Engineer: The target is a bacterial NTF2 fold immunity protein domain-containing protein.

Target sequence: MSVENAKLVLENFINQMKDWEKKWGNILEKNPDLIFNEEGMESRLNELVMIQNEYLSDKALSLKQDRRITLTFGIPPEYEQVISKENIINERKIEFYTKNNEGKESRFYTLIYENNNWKIDIMKIDSLDWKSSRQVF

Starting nanobody, numbered sequentially along its chain: EVQLVESGGGLVQAGGSLRLSCAASGSISNAYEVGWYRQAPGKQRVVVASIILGRITGYSNSVKGRFTISRDNAKNTVYLQMNSLKPEDTAVYYCWLKYRYQPDYWGQGTQVTVSS

Computed backbone of the complex, before any changes:
Amino acid sequence: MSVENAKLVLENFINQMKDWEKKWGNILEKNPDLIFNEEGMESRLNELVMIQNEYLSDKALSLKQDRRITLTFGIPPEYEQVISKENIINERKIEFYTKNNEGKESRFYTLIYENNNWKIDIMKIDSLDWKSSRQVF
Amino acid sequence: EVQLVESGGGLVQAGGSLRLSCAASGSISNAYEVGWYRQAPGKQRVVVASIILGRITGYSNSVKGRFTISRDNAKNTVYLQMNSLKPEDTAVYYCWLKYRYQPDYWGQGTQVTVSS
């Protein structure tokens, strides 16, 4: 239950989400009609769900799917971020902030130790310098 | 809360044209995707066309080459130009708006009826 292990879990999640976003963003730019192709839409969703099942807590996975599985992808990827700040709450809970390419802390994560692994429990997105935020999961 | 108001529907003979408009009360420039769905009687609502990230357009196979989606940023309005209309295009057409990480917004719909 180390901070380094929690940080690695979050970095791996971010990298896989960034790669997912990059893959599908490139596909969208080359052939936008794929957003209407049922096979392409199903593959996009299945890949997303596989990443989420590996990294998210049971609570995050149980949340209403219309926010969690309707994640859009940016061009360039919005998940291209680095951990900028960590805050240890207790031995089973750590908070992280991440910075985007412009140096702004734009996302917040809560990780919890669950079932012998660190899992991502909450992700929030900043709006207006944290005057408001939106929980994604 | 964003309100979407469609207009331009009506009755037209096969081979004819119609232009649909959708006026938005919220900013379309901040939207991830804006577009059109349609729902024929007894069928589920399906995508027709959309503009993604303000620049990438996509069309369903059934309308490609006949329909054109466009927008006017100054008027905060989205258009669907429908040419070479067929009876199978008969449906209620819905304007649709997606912001990132939010539920979608829908208009009330406008009826398009294409007679043979």

Analyst: All structures and outcomes here come from computed predictions, not from measurements of binding.

Engineer: What is the expected outcome of Q102Y, relative to the starting nanobody?

Analyst: Binding is likely comparable. The binder's Gln102, in CDR3, lies against target Arg134, and tyrosine does the same. An aromatic ring can stack on arginine, but it brings no evident advantage here, so Gln102 stays.

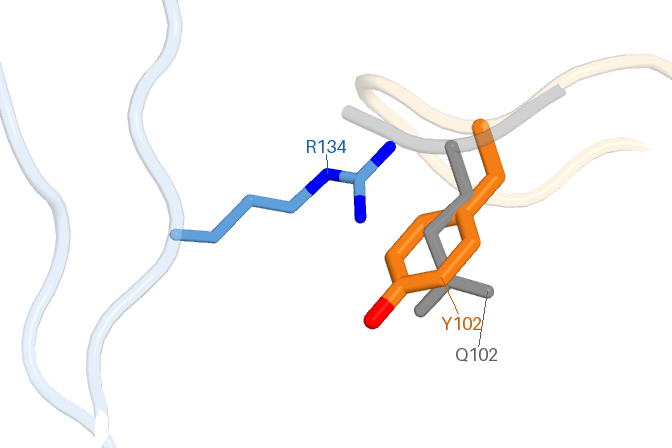
Q102Y beside target Arg134, with the old side chain gray, the new one orange and target residues blue. Each close-up shows one of several predicted models, with close polar atoms joined by dashes; the description keeps to bonds found in a majority of the models.

Engineer: Would Y32W make the binder better?

Analyst: Probably, yes. In CDR1, Tyr32 rests on the target's loop residues Thr72 and Phe73 and hydrogen bonds to the Phe73 backbone. Tryptophan keeps all of this, and its broader ring may cover the loop more fully. This mutant becomes the parent sequence, on which further substitutions are made.

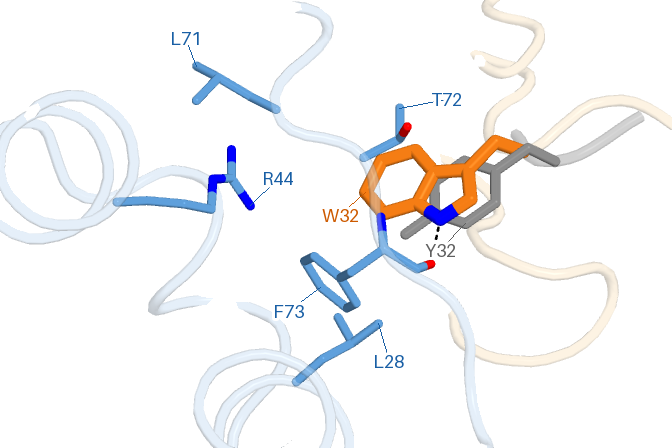
Y32W near target Thr72 and Phe73.

Engineer: In which direction does L53V shift affinity?

Analyst: Neither; predicted affinity is about unchanged. Leucine and valine at this CDR2 position both meet target Ile75, so the shorter hydrophobic side chain seems sufficient. A backbone hydrogen bond from binder Tyr59 to target Asp33 disappears at no apparent cost. Leu53 stays.

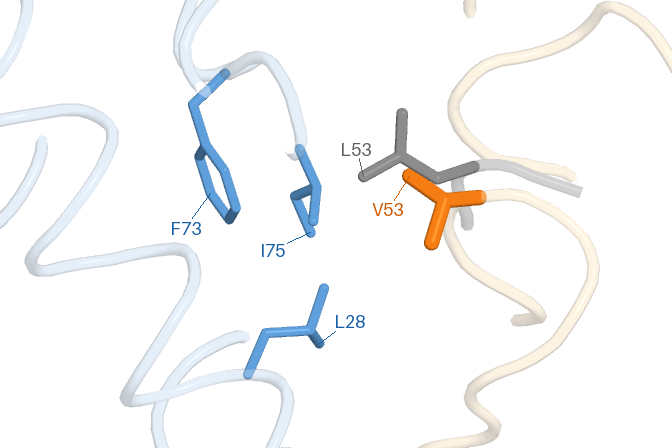
L53V near target Leu28, Phe73 and Ile75.

Engineer: Consider L53P+T57A. Does it raise, lower or preserve binding?

Analyst: It is predicted to lower it. In CDR2, Leu53 meets target Ile75 and Thr57 grazes target Pro32, but neither replacement keeps a steady contact. The binder shifts, gaining a salt bridge from its Lys98 to target Glu78 while losing contacts with target Phe73, Phe36 and Glu29. Proline may distort the loop, though the two effects cannot be separated. Neither substitution is kept.

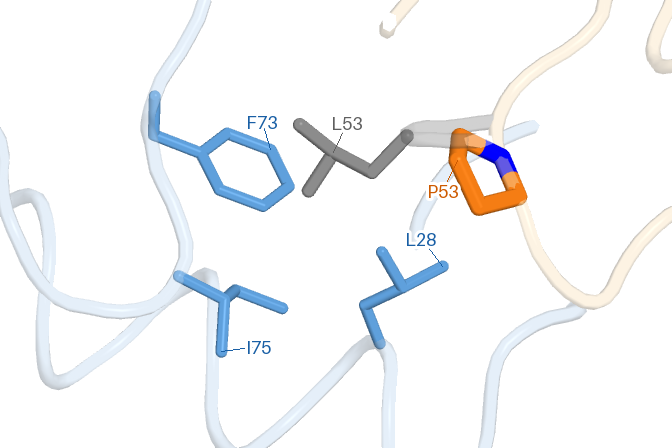
L53P near target Leu28, Phe73 and Ile75.

Engineer: Does binding rise after Y101E?

Analyst: No, it is expected to stay flat. Tyr101 in CDR3 covers Ile125 and Val136 on the target's strands. Glutamate instead lies against target Glu78, making a backbone hydrogen bond despite the like charges. The binder repositions, and new contacts, including a salt bridge from its Lys98 to Glu78, may offset the lost packing. Tyr101 stays.

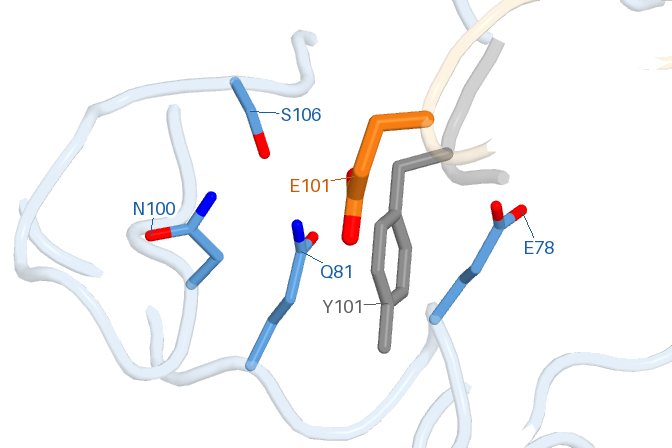
Y101E near target Glu78, with the old binder laid onto the new pose.

Engineer: After I52T, does the binder attach better than before?

Analyst: No, it is predicted to attach far less well. Ile52 in CDR2 presses against Leu28 on a target helix, whereas the threonine mutant has no reliable modelled placement. Threonine is similarly branched but smaller and polar, which suggests that this spot needs a hydrophobic partner. Ile52 stays.

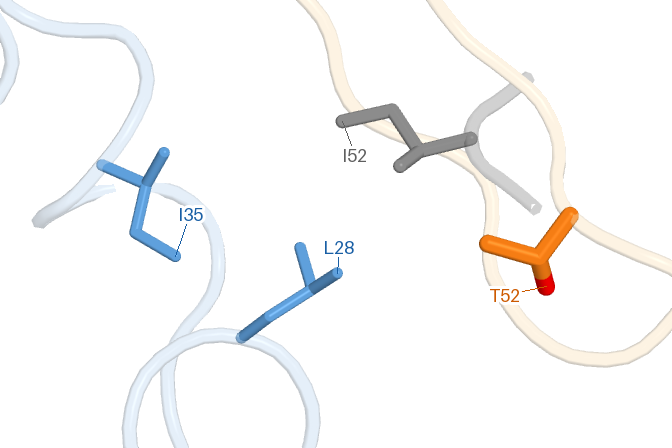
I52T near target Leu28 and Ile35.

Engineer: How is Q102K expected to compare with the parent sequence?

Analyst: It is likely comparable. Lysine lies along target Arg134 as glutamine does, although this brings two positive charges together, and binder Ile56 picks up a contact with target Glu29. With glutamine, tyrosine and lysine faring alike, position 102 looks tolerant. The parent sequence is unchanged.

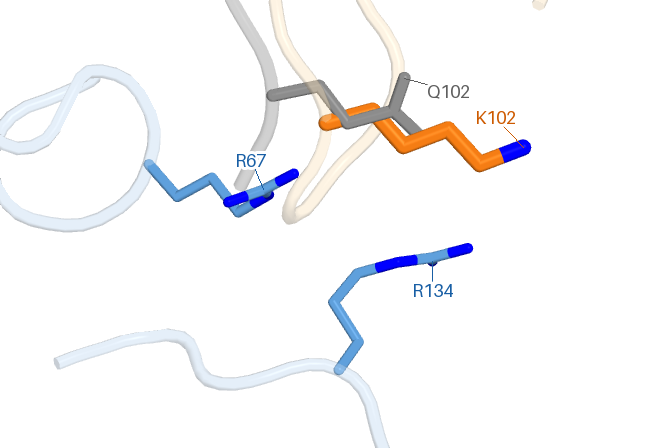
Q102K near target Arg67 and Arg134.

Engineer: Would I52W+Y101F improve the binder?

Analyst: Probably not; it looks worse. Trp52 keeps isoleucine's contact with target Leu28 and also reaches Thr72 and Phe73, while Phe101 leaves target Ile125 and Val136 for Glu78. The binder shifts, and its Trp32 loses target Thr72, its Leu53 loses Ile75 and its Arg55 loses Glu29. Crowding by the new tryptophan is plausible, but so is a cost from removing tyrosine's hydroxyl. Both are dropped.

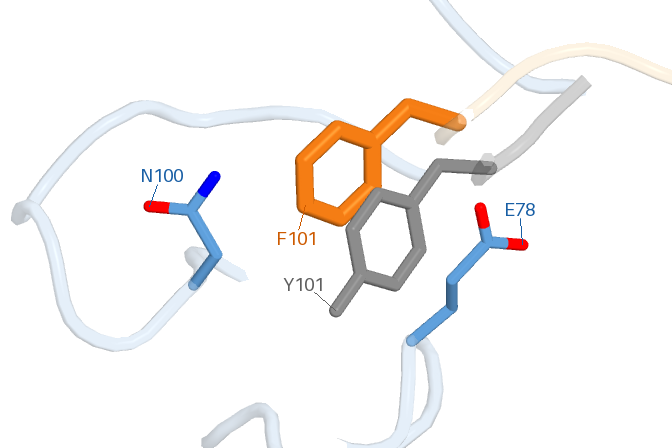
Y101F near target Glu78 and Asn100, with the old binder laid onto the new pose.

Engineer: Which way does W32I move affinity?

Analyst: Downward; affinity likely drops. Tryptophan's packing on target Thr72 and Phe73 goes, along with its hydrogen bond, and isoleucine only brushes target Glu78. The binder moves and also loses hold of target Phe36 and Ile75. Hydrophobicity alone seems insufficient at this position, so Trp32 stays.

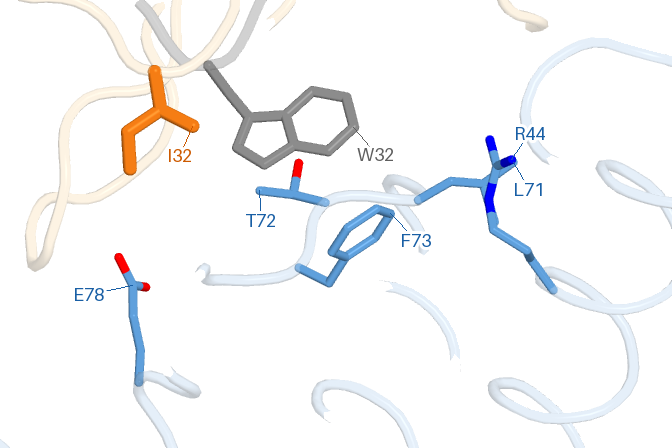
W32I near target Thr72, Phe73 and Glu78.

Engineer: Does G58E raise, lower or preserve binding?

Analyst: It lowers predicted binding sharply. Gly58 in CDR2 just skims target Pro32, Asp33 and Phe36, and with glutamate no dependable complex emerges. There may be little room for a side chain, and an acid would also approach the negative charge of Asp33. Gly58 stays.

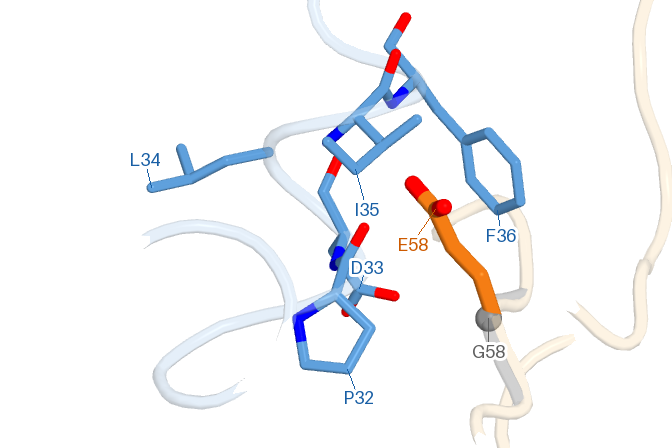
G58E near target Pro32, Asp33 and Phe36, with the mutant laid onto the earlier design's pose.

Engineer: Does Y101Q increase binding?

Analyst: No, predicted binding falls. Glutamine keeps tyrosine's contact with target Val136 and makes a backbone hydrogen bond to Arg134, but loses Ile125. Glutamate loses that packing too without a net penalty, perhaps because the binder finds compensating contacts in a new position, which it does not adopt here. Tyr101 stays.

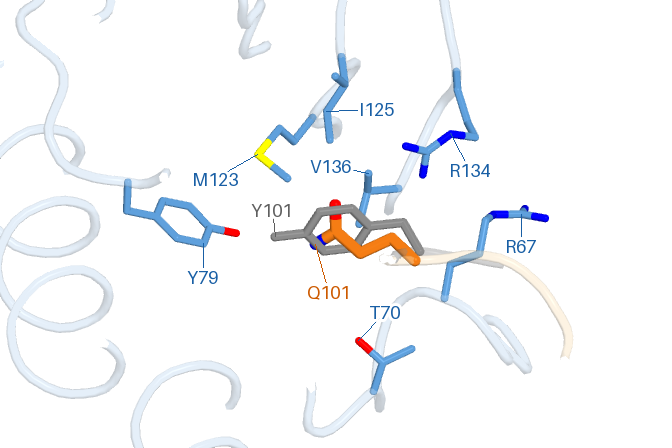
Y101Q near target Ile125, Arg134 and Val136.

Engineer: Does the binder attach better with G58D+K98F?

Analyst: No, it is expected to attach much less well. In the parent sequence, Gly58 skims target Pro32, Asp33 and Phe36, and Lys98 in CDR3 rests on target Thr72. The mutant cannot be placed with confidence. Given G58E, another acid at 58 is the natural suspect, but Phe98 may contribute. Neither is kept.

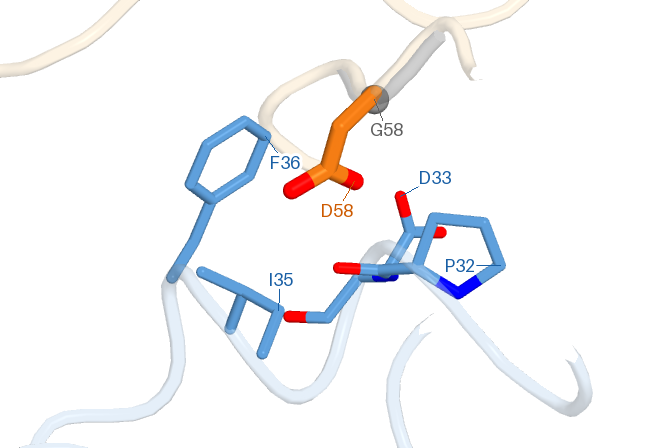
G58D near target Pro32, Asp33 and Phe36, with the mutant laid onto the earlier design's pose.

Engineer: What outcome is expected for K98Q?

Analyst: Binding is likely comparable to that of the parent sequence. Glutamine rests on target Thr72 just as lysine does, suggesting that this contact needs no positive charge. The backbone bond from binder Tyr59 to target Asp33 again goes without evident harm. Lys98 stays.

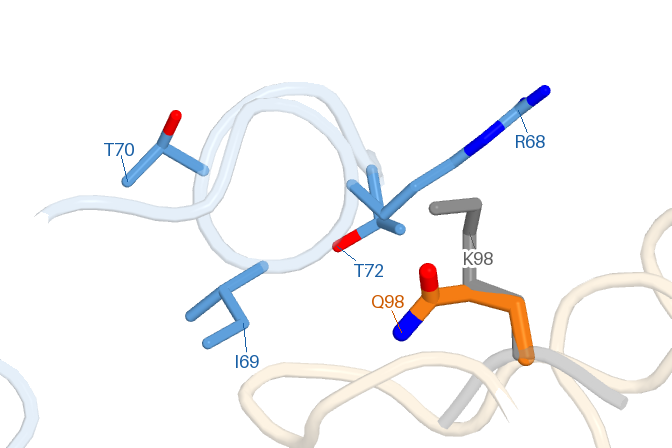
K98Q near target Arg68 and Thr72.

Engineer: Would T57A+K98M make a better binder?

Analyst: Probably, yes. Thr57 grazes target Pro32, while alanine grazes Phe36, and methionine touches target Thr72 more lightly than lysine. Binder Leu53 gains target Phe73, but Val47 loses Phe36 and Tyr59 loses its bond to Asp33. These contacts do not clearly explain the gain, and neither substitution can be credited alone. Both enter the parent sequence.

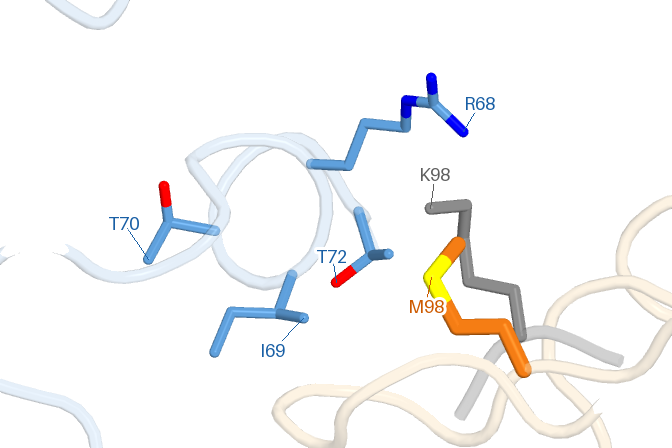
K98M near target Arg68 and Thr72.

Engineer: In which direction does W32L take affinity?

Analyst: Steeply downward, by prediction. Tryptophan covers target Thr72 and Phe73 and bonds to the Phe73 backbone, while leucine yields no trustworthy arrangement of the complex. Like isoleucine, it lacks both a flat ring and a side-chain hydrogen bond donor, and either could matter. Trp32 stays.

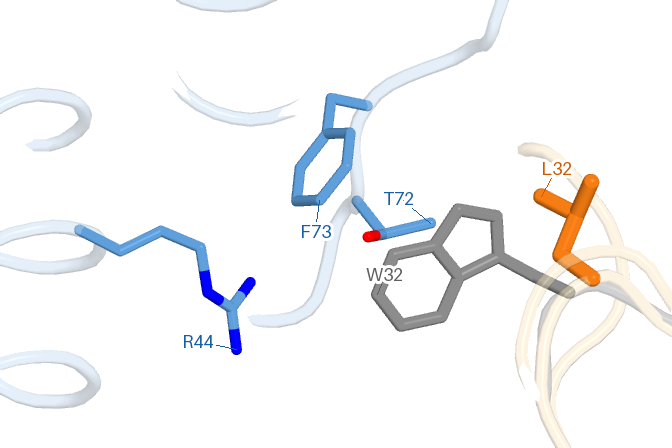
W32L near target Arg44, Thr72 and Phe73.

Engineer: Consider D104E. Is binding raised, lowered or preserved?

Analyst: It is predicted to be raised. Asp104 in CDR3 forms a salt bridge with target Arg68, and glutamate keeps it, perhaps with better geometry from the extra carbon. Elsewhere, framework Val47 regains target Phe36, while binder Ile52 loses Phe36 and Ile56 loses target Leu28 and Pro32. Glu104 joins the parent sequence.

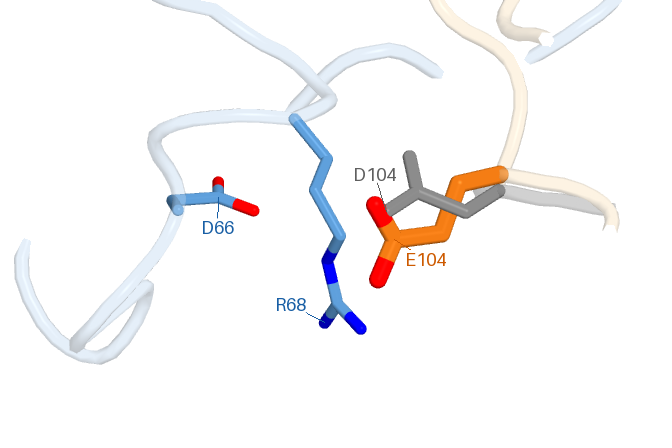
D104E near target Asp66 and Arg68.

Engineer: Does binding rise with E104N?

Analyst: No, modelled binding falls a long way. Shorter, neutral asparagine gives up the salt bridge to target Arg68 and makes only a glancing contact with target Asp66, although binder Ile52 recovers target Phe36. Since aspartate is just as short and does form the bridge, charge appears to be the main requirement. Glu104 stays.

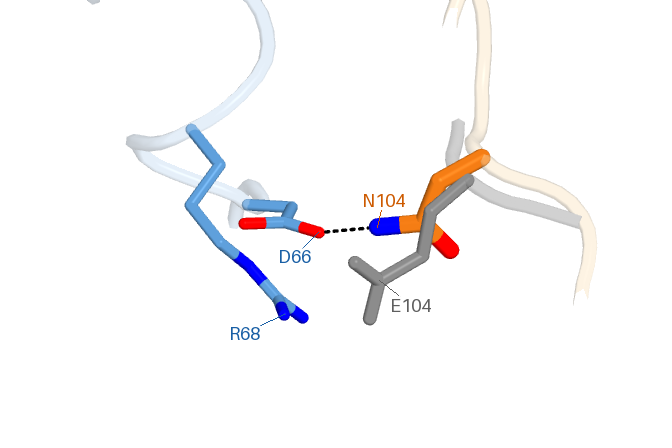
E104N near target Asp66 and Arg68.

Engineer: After Y59F, does the binder attach any better?

Analyst: No, it is predicted to attach less well. Tyr59 in CDR2 only brushes target Phe36, whereas Phe59 makes a backbone hydrogen bond to target Asp33. Binder Ile52 and Ile56 gain contacts, while Leu53 loses target Leu28. The contacts leave the cost of removing the hydroxyl unexplained. Tyr59 stays.

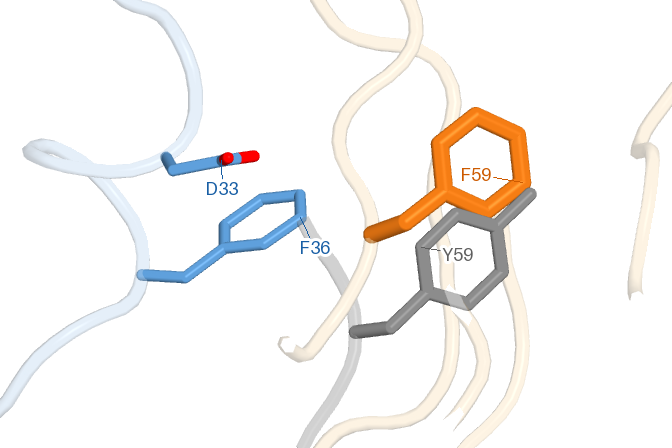
Y59F near target Asp33 and Phe36.

Engineer: Which design is best overall?

Analyst: The one carrying Y32W+T57A+K98M+D104E. It is predicted to bind far better than the starting nanobody, and its interface is modelled with confidence.

Final sequence: EVQLVESGGGLVQAGGSLRLSCAASGSISNAWEVGWYRQAPGKQRVVVASIILGRIAGYSNSVKGRFTISRDNAKNTVYLQMNSLKPEDTAVYYCWLMYRYQPEYWGQGTQVTVSS

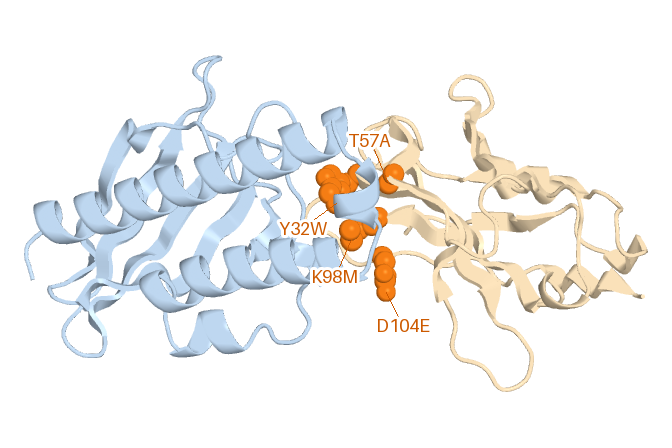
The whole final complex, with the target pale blue, the binder pale orange and side chains that differ from the start as orange spheres.

Engineer: What does this target want from a binder?

Analyst: The predictions favor a large aromatic side chain that can donate a hydrogen bond at binder position 32, preferably tryptophan, against target Thr72 and Phe73. They also favor a hydrophobic face, with binder Ile52 on target Leu28 and Ile35, Leu53 on Leu28, Phe73 and Ile75, and Val47 and Ala57 on Phe36. Ala57 and Met98 are supported only as a pair.

In CDR3, they favor an acid at 104, glutamate over aspartate, opposite target Arg68. Binder Arg100, never varied, forms salt bridges with target Glu21 and Glu78, while Tyr101 hydrogen bonds to target Arg107 and rests on Val136. Position 102 accepts varied side chains.

The predictions disfavor isoleucine or leucine at binder position 32, threonine at 52, glutamine at 101, phenylalanine at 59 and loss of the charge at 104. They also favor keeping glycine at 58, where acidic side chains appear to fit poorly beside target Asp33.